A binder for this site on a CBM-cenC domain-containing protein from Verrucomicrobiota has to satisfy two kinds of chemistry. The target's strands expose glycines among aliphatic and aromatic side chains, while the neighbouring loops carry polar and charged groups. Covering nonpolar surface is generally favorable, but polar groups that lose their water need new partners.

Target sequence: MHPKLAVLAFSLSALAAPLAAQTGKALPLANGGFEEQLKGWSANADGGMSVASAAAAHSGKLGLRVTDAKDSAGSSLGSIRLPAVAGKTYEVRFQGRVVEGAGIGVYLRFIDAKGASLNSQQKKNEHIVALGRNHTAWQAHSVKGTAPEGTAKVEVWIHSYNKNTVTADFDDVALFEL

Starting minibinder, 63 residues: LLEELKAEKEKLEKEYTQLFLQADEAADKDDKKFKELKKQMAEVDNKLIEVKKQIAEEEAKLQ

Structure prediction before any mutation:
Amino acid sequence: MHPKLAVLAFSLSALAAPLAAQTGKALPLANGGFEEQLKGWSANADGGMSVASAAAAHSGKLGLRVTDAKDSAGSSLGSIRLPAVAGKTYEVRFQGRVVEGAGIGVYLRFIDAKGASLNSQQKKNEHIVALGRNHTAWQAHSVKGTAPEGTAKVEVWIHSYNKNTVTADFDDVALFEL
Amino acid sequence: LLEELKAEKEKLEKEYTQLFLQADEAADKDDKKFKELKKQMAEVDNKLIEVKKQIAEEEAKLQ
Repeated sequence: MHPKLAVLAFSLSALAAPLAAQTGKALPLANGGFEEQLKGWSANADGGMSVASAAAAHSGKLGLRVTDAKDSAGSSLGSIRLPAVAGKTYEVRFQGRVVEGAGIGVYLRFIDAKGASLNSQQKKNEHIVALGRNHTAWQAHSVKGTAPEGTAKVEVWIHSYNKNTVTADFDDVALFEL
Repeated sequence: LLEELKAEKEKLEKEYTQLFLQADEAADKDDKKFKELKKQMAEVDNKLIEVKKQIAEEEAKLQ
């Protein structure tokens, strides 16, 4: 009659193959839940399009709402930059939905030691998840990117392109080194 | 059927992301190309809406 205790333990282990066990090391991304407004996020080129909002909360009290209603500019919100190692693979995970419009993305950006973006290499390698009109419900999203040669840091970038209108919500942003 | 639909969804999501990246690059450089890419993105969005509906219907049959 001891097999039942072993079966229960195995069932929990098999069902609880945890997402963390499939993932590498969690990086100390500041304020990925937006509970401290935009503290730790850079909005220098955002035009005020990105705001913390209770309406955008997936968890907690606040999430990020991006509203790009302008034809002449896009939103631009960047996380803190964290140390990263060339050749290592990074993964951003987040909750996201589109309220209206389309044409917003979450990027992994790799930065060299001089602070210059290496993103031109990333355009070939799909270091982005783009959201559109088919993403109206909250959904878990992720994207992986391998840090190119010359990488010193990594950041998460939330950006809508120019000549575009979109309203989208983001929350629970987390960054991992796999 | 469900496995095939999920594979089609994944293919379309990758296509959408590639079009987004091209549209982002073209937005300030080539207005004709940008408008063409936006049209293609809308078409892929419509296909994704349909395939997601089909996936939901098939999953309901398995419940």

Every structure and every change in binding described here came from computation, with nothing measured at the bench.

The starting binder met the site with two helices. On the first, Tyr16, Thr17 and Phe20 lay against the target's strands, and Asp24 hydrogen-bonded to target Tyr107 and His159. On the second, Asp31 and Phe34 met target Lys163, while the stretch from Ala42 to Lys52 followed the target loop bearing Arg133 and Asn134. All target residues named here have numbers above 100, and lower numbers belong to the binder. Each variant was built from the current lead, initially the starting design, and compared with it.

With F20K, predicted affinity fell sharply. Phe20 had covered target Gly103, Ile104 and Gly105, surrounded by Tyr107, Ile128, Ala130 and Tyr161, whereas the lysine variant could not be placed reliably on the target. Glycines leave room for a flat ring to approach the backbone, and a flexible, charged side chain probably suited this largely nonpolar hollow poorly.

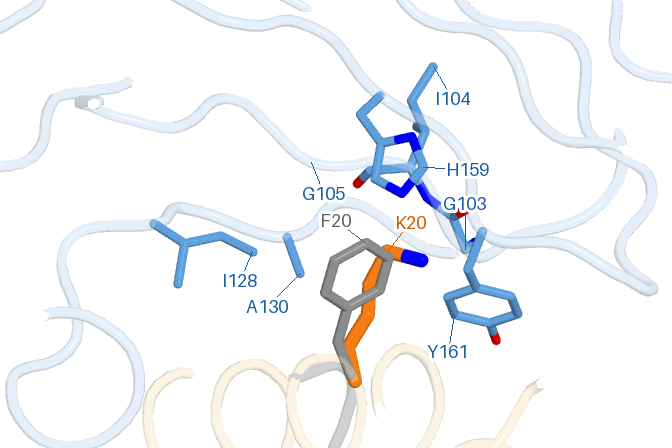
F20K overlaid on the earlier pose, with the old side chain in gray, the new one in orange and target residues including Gly105, Ile128 and Tyr161 in blue. Each close-up shows one of several predicted models, with close polar atoms joined by dashes; a bond that most other predictions lack is treated as absent in the text.

The variant combining Y16S, A27D, L48Y and K52L underperformed by a wide margin in silico. In the current lead, Tyr16 rested against target Ala130, Leu131 and Gly132, Ala27 met Asn162 and Lys163, and Leu48 and Lys52 engaged Asn134. No dependable binding mode emerged after the edits, so the loss could not be traced to any one of them.

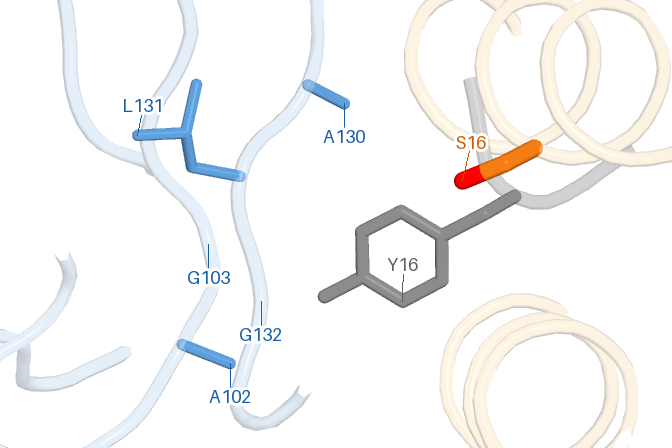
Y16S beside target Gly103, Ala130, Leu131 and Gly132.

Together, Y16I, Q18S, L21W and A27Q were predicted to destabilize the complex. Ile16 only grazed target Ala130, and Ser18 lacked the glutamine's hydrogen bond to Glu126. Position 21 shifted from target Lys123 to Lys124, while Gln27 lay against Tyr161 and hydrogen-bonded to the backbone of Asn162 and Lys163. The new contacts apparently did not make up for those surrendered.

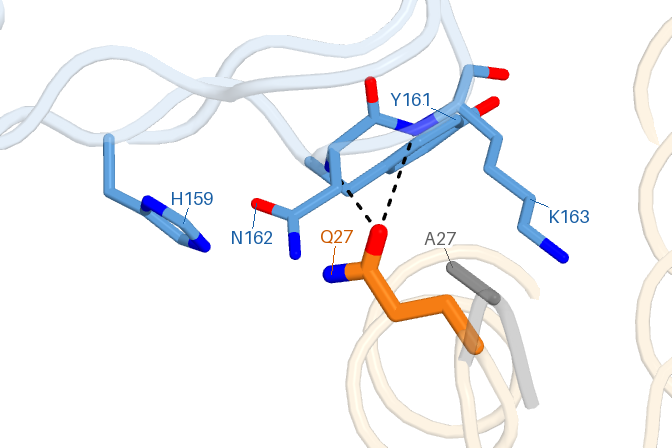
A27Q with target Tyr161, Asn162 and Lys163.

For F20Q with N46R, the predicted effect was strongly negative, and the binder's placement became uncertain. Glutamine put a polar amide where the ring had covered the strands, and arginine brought positive charge to a position that had hydrogen-bonded to target Arg133. Either could have hurt, although F20K suggested that losing the ring might have been enough.

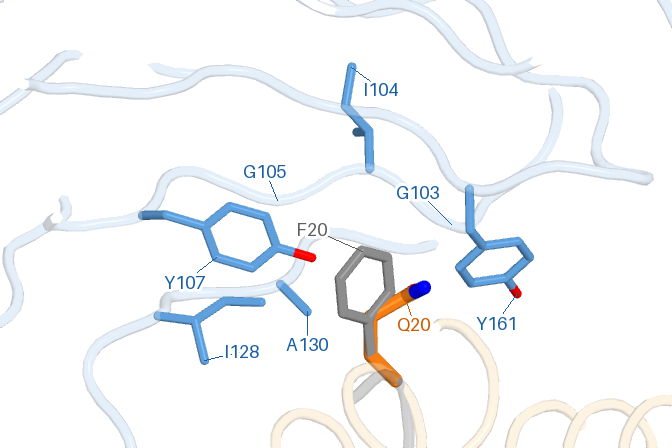
F20Q overlaid on the earlier pose, among target Gly105, Tyr107, Ile128 and Tyr161.

D45N on its own underperformed in silico. Asp45 had nestled against target Gly132 and Arg133, hydrogen-bonding to the backbone of Arg133 and Asn134 and to the Asn134 side chain. The variant gave no trustworthy arrangement to inspect. Asparagine is similar in size but is neutral and trades an acceptor oxygen for a donor group, so this loop probably preferred a carboxylate.

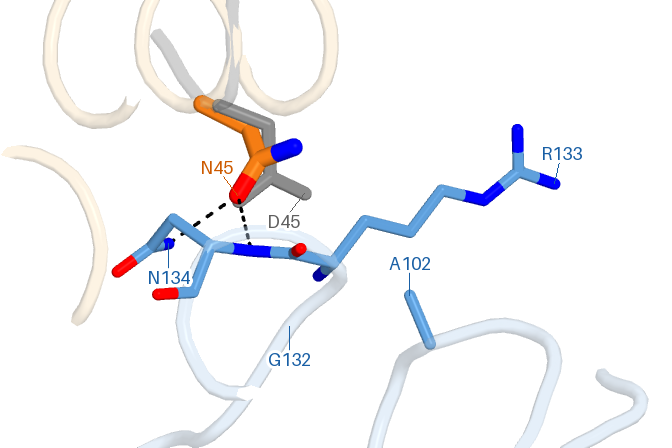
D45N at target Gly132, Arg133 and Asn134.

After I49L, predicted affinity fell. Both isomers leaned on target Asn134, but the backbone hydrogen bond from binder Ala42 to target Arg133 disappeared. Moving the side chain's branch point may have altered how the second helix sat along the loop.

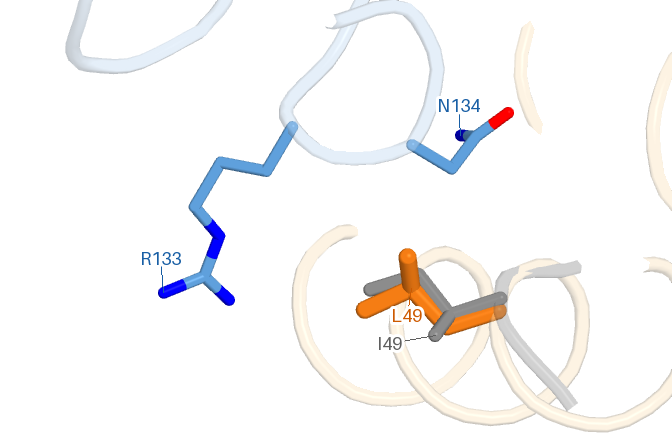
I49L next to target Arg133 and Asn134.

The pair Q18I and F34L outperformed the starting design in silico and became the current lead. Position 18 exchanged its hydrogen bond to target Glu126 for contact with Asn125, and Leu34 kept the phenylalanine's contact with Lys163 but not with Tyr161. Elsewhere, binder Leu21 reached Asn125, Ala27 reached Tyr161 and Lys38 bonded to the Lys163 backbone, although Ala42 and Asn46 lost their bonds to Arg133. The helices may have settled into a better fit, but neither edit was tested alone.

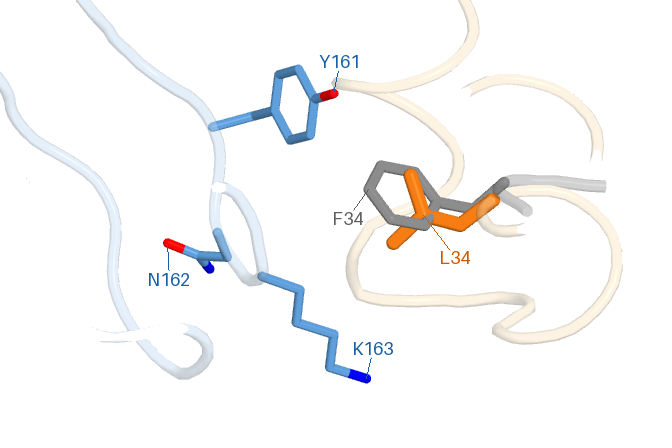
F34L near target Tyr161, Asn162 and Lys163.

D31T, L34A, D45N and K52L were jointly predicted to destabilize the complex severely, and no credible docked structure remained. The replaced residues had supplied a salt bridge and nonpolar contact to target Lys163, along with hydrogen bonds around Asn134. D45N had already been unfavorable alone, and weakening both ends of the helix's contact surface plausibly deepened the loss.

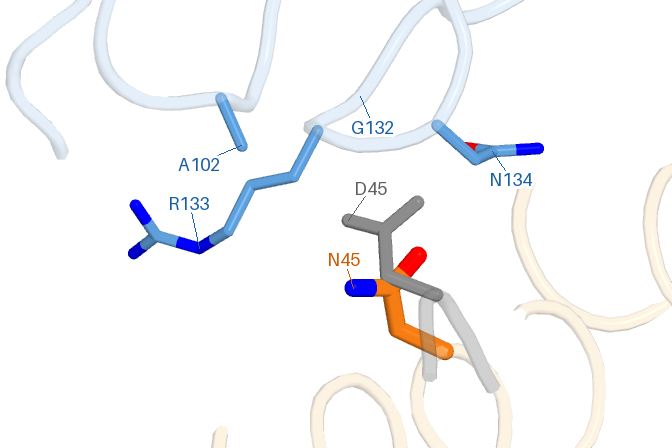
D45N facing target Ala102, Gly132, Arg133 and Asn134.

The predicted effect of E13D, L21M, D45S and I49M was negative. Ser45 merely brushed the target loop that aspartate had hydrogen-bonded to, and Asp13 lost a faint contact with His135. The methionines kept contact with Ile128 and Asn134, respectively, but binder Tyr16, Thr17 and Lys52 lost hydrogen bonding even as Asn46 regained it. Given D45N, the serine was a reasonable suspect.

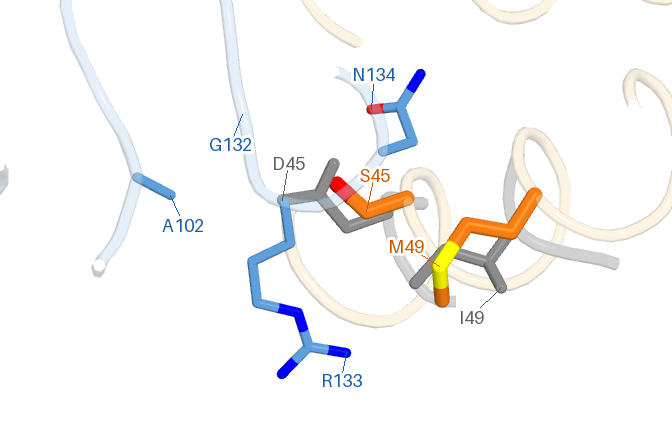
D45S and I49M along target Gly132, Arg133 and Asn134.

Y16F with A42R left predicted affinity about level, and neither was kept. Phe16 still covered target Ala130, Leu131 and Gly132 without the tyrosine's hydrogen bond to the Gly103 backbone, which suggested that the ring mattered more than the hydroxyl. Arg42, like alanine, hardly engaged Arg133. Binder Asp45 gained a salt bridge to that arginine while Leu21 lost Asn125, so offsetting effects were also possible.

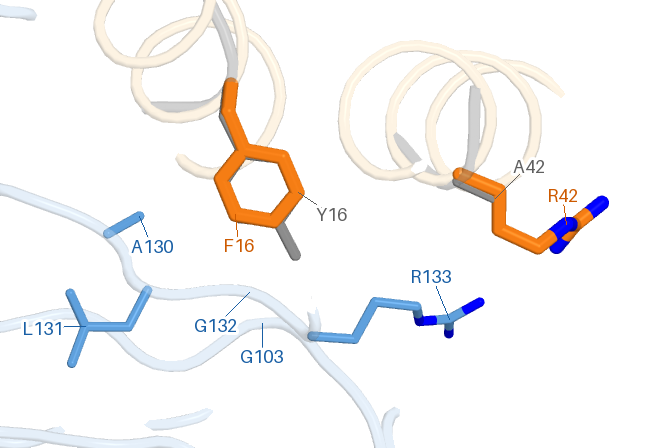
Y16F and A42R with target Gly103, Ala130, Leu131 and Arg133, the old binder superimposed on the new pose.

For D31N, the predicted effect was essentially neutral. The salt bridge to target Lys163 became a hydrogen bond, so a polar partner seemed sufficient there without a full charge. The current lead retained Asp31.

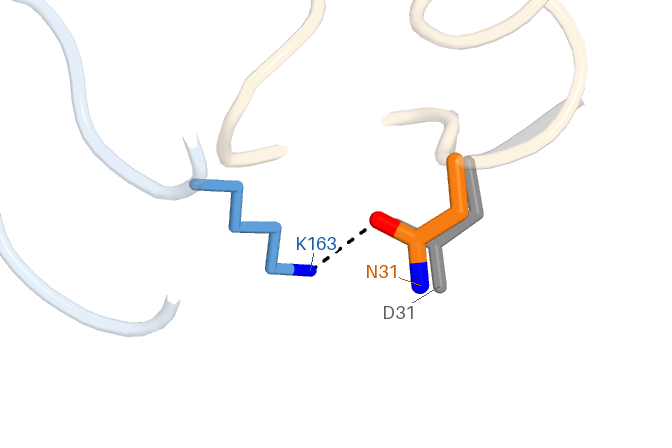
D31N opposite target Lys163.

L37V was predicted to stabilize the complex and was carried forward. Neither leucine nor valine made lasting contact with the target, but binder Asn46 recovered its hydrogen bond to target Arg133. An adjustment within the binder may have been responsible, since the contacts offered no direct explanation.

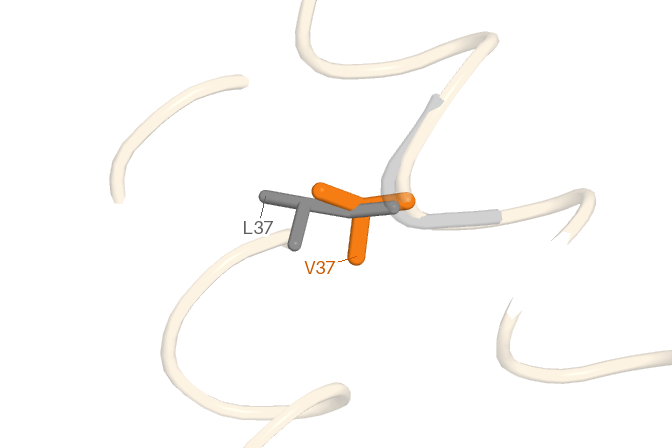
L37V, with no target residue near enough to be drawn.

When Y16V, L21I, D31N and N46D were combined, predicted affinity fell. Val16 kept none of the tyrosine's contacts, Ile21 lost target Asn125, and binder Thr17 and Asp45 lost bonds to the backbone of Ala130 and Asn134, respectively. Asn31 again hydrogen-bonded to Lys163, and Asp46 formed a salt bridge with Arg133. Removal of the ring at position 16 seemed the likeliest cost, though it was not isolated.

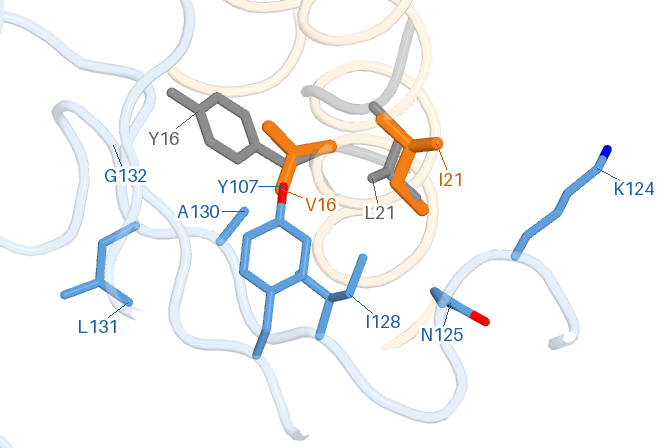
L21I and Y16V with target Lys124, Asn125, Ile128 and Ala130.

I18V performed on a par with the current lead in silico and was not adopted. The shorter side chain no longer reached target Asn125, and binder Leu21 lost Lys124, while Lys52 gained a hydrogen bond to target Gln139. The contact made by Ile18 therefore appeared dispensable.

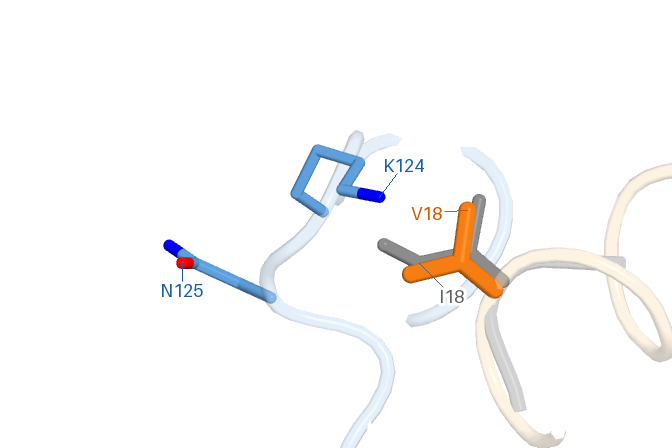
I18V beside target Lys124 and Asn125.

L34M with N46S had a negative predicted effect. Met34 touched target Tyr161 and Lys163, as Leu34 did in the current lead, and Ser46 preserved the hydrogen bond to Arg133. However, binder Ala27 and Lys38 both lost contact with Tyr161. The longer methionine might have disturbed the fit around that ring, though a contribution from the serine could not be excluded.

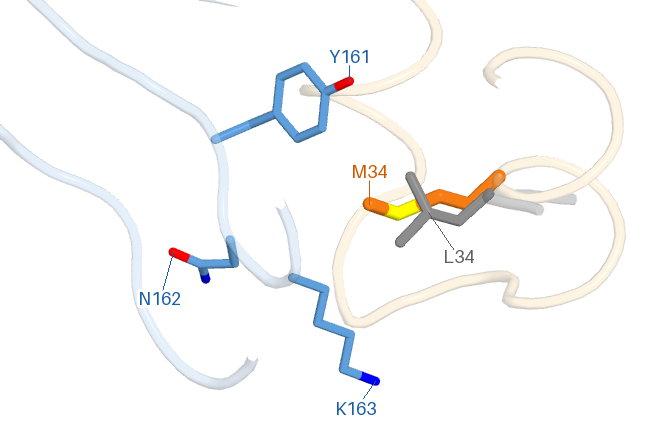
L34M against target Tyr161, Asn162 and Lys163.

A variant bearing Y16A, L21I, L34V and M41R underperformed in silico. Ala16 kept only a glancing contact with target Ala130, Val34 scarcely reached Tyr161 and Lys163, and Ile21 again lost Asn125. Arg41 added a hydrogen bond to the Leu131 backbone, where methionine had made only marginal target contacts, but this apparently could not offset the thinner nonpolar coverage.

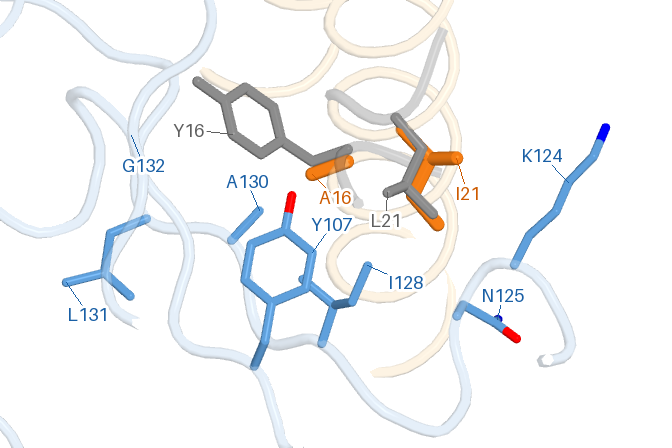
L21I and Y16A near target Lys124, Asn125, Ile128 and Ala130.

K38W was predicted to destabilize the complex. Lys38 had lain along target Tyr161 and hydrogen-bonded to the Lys163 backbone. Tryptophan reversed those roles, bonding to Tyr161 and resting on Lys163, while binder Ala27 traded its Asn162 contact for a backbone bond to Lys163. A slender chain with a donor at its tip probably fitted this space better than a rigid indole.

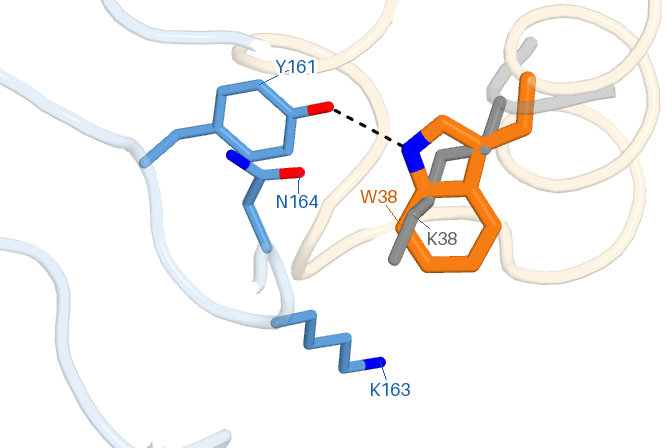
K38W with target Tyr161, Lys163 and Asn164.

With K14Q, Q22E, A42D and N46D, predicted affinity rose, and the variant became the current lead. Ala42 had only skimmed target Arg133 and Asn46 had hydrogen-bonded to it. Both aspartates now formed salt bridges with it, and Asp42 added a bond through its backbone. Position 14 stayed clear of the target, Glu22 just grazed Gln121, and Ile18 lost Asn125. Acids one helical turn apart around an arginine offered the most plausible explanation, although no edit was isolated and N46D had also appeared in a losing combination.

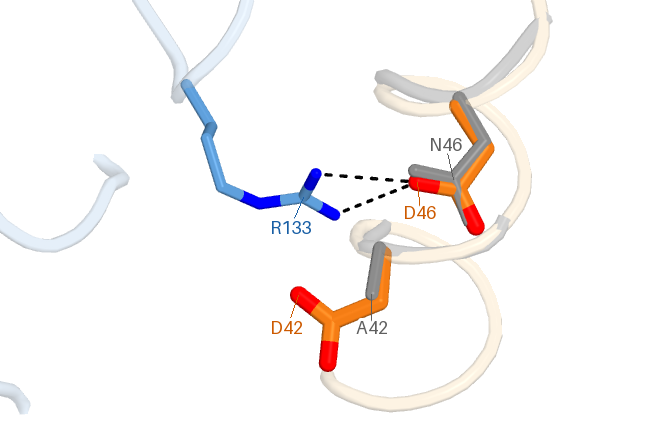
N46D and A42D around target Arg133.

That variant was the best overall, with a confidently modelled interface and predicted affinity far above that of the start. It carried K14Q, Q18I, Q22E, F34L, L37V, A42D and N46D.

Final sequence: LLEELKAEKEKLEQEYTILFLEADEAADKDDKKLKEVKKQMDEVDDKLIEVKKQIAEEEAKLQ

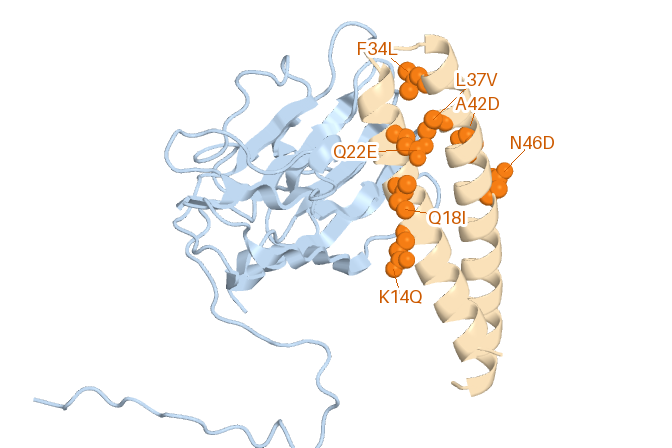
The whole final complex, with the target in pale blue, the binder in pale orange and side chains that differ from the start as orange spheres.

For this target, the predictions favored aromatic rings over the strands and carboxylates along the Arg133 loop. On the binder, that meant phenylalanine at position 20, tyrosine or possibly phenylalanine at 16, aspartate at 45 to bond with the loop backbone, and aspartates at 42 and 46 to pair with the arginine. Around target Tyr161 and Lys163, the preferred arrangement had leucine at 34, lysine at 38 and either aspartate or asparagine at 31. Isoleucine was favored over leucine at 49, as was valine at 37, away from the interface. Binder Thr17, Asp24, Asp28 and Lys52 supplied hydrogen bonds and Leu21 added nonpolar contact, but their individual importance was untested.

The predictions argued against polar or charged replacements for Phe20, neutral replacements for Asp45 and a bulky ring at position 38. Smaller, nonaromatic residues at 16 also looked best avoided, since every combination containing one underperformed in silico.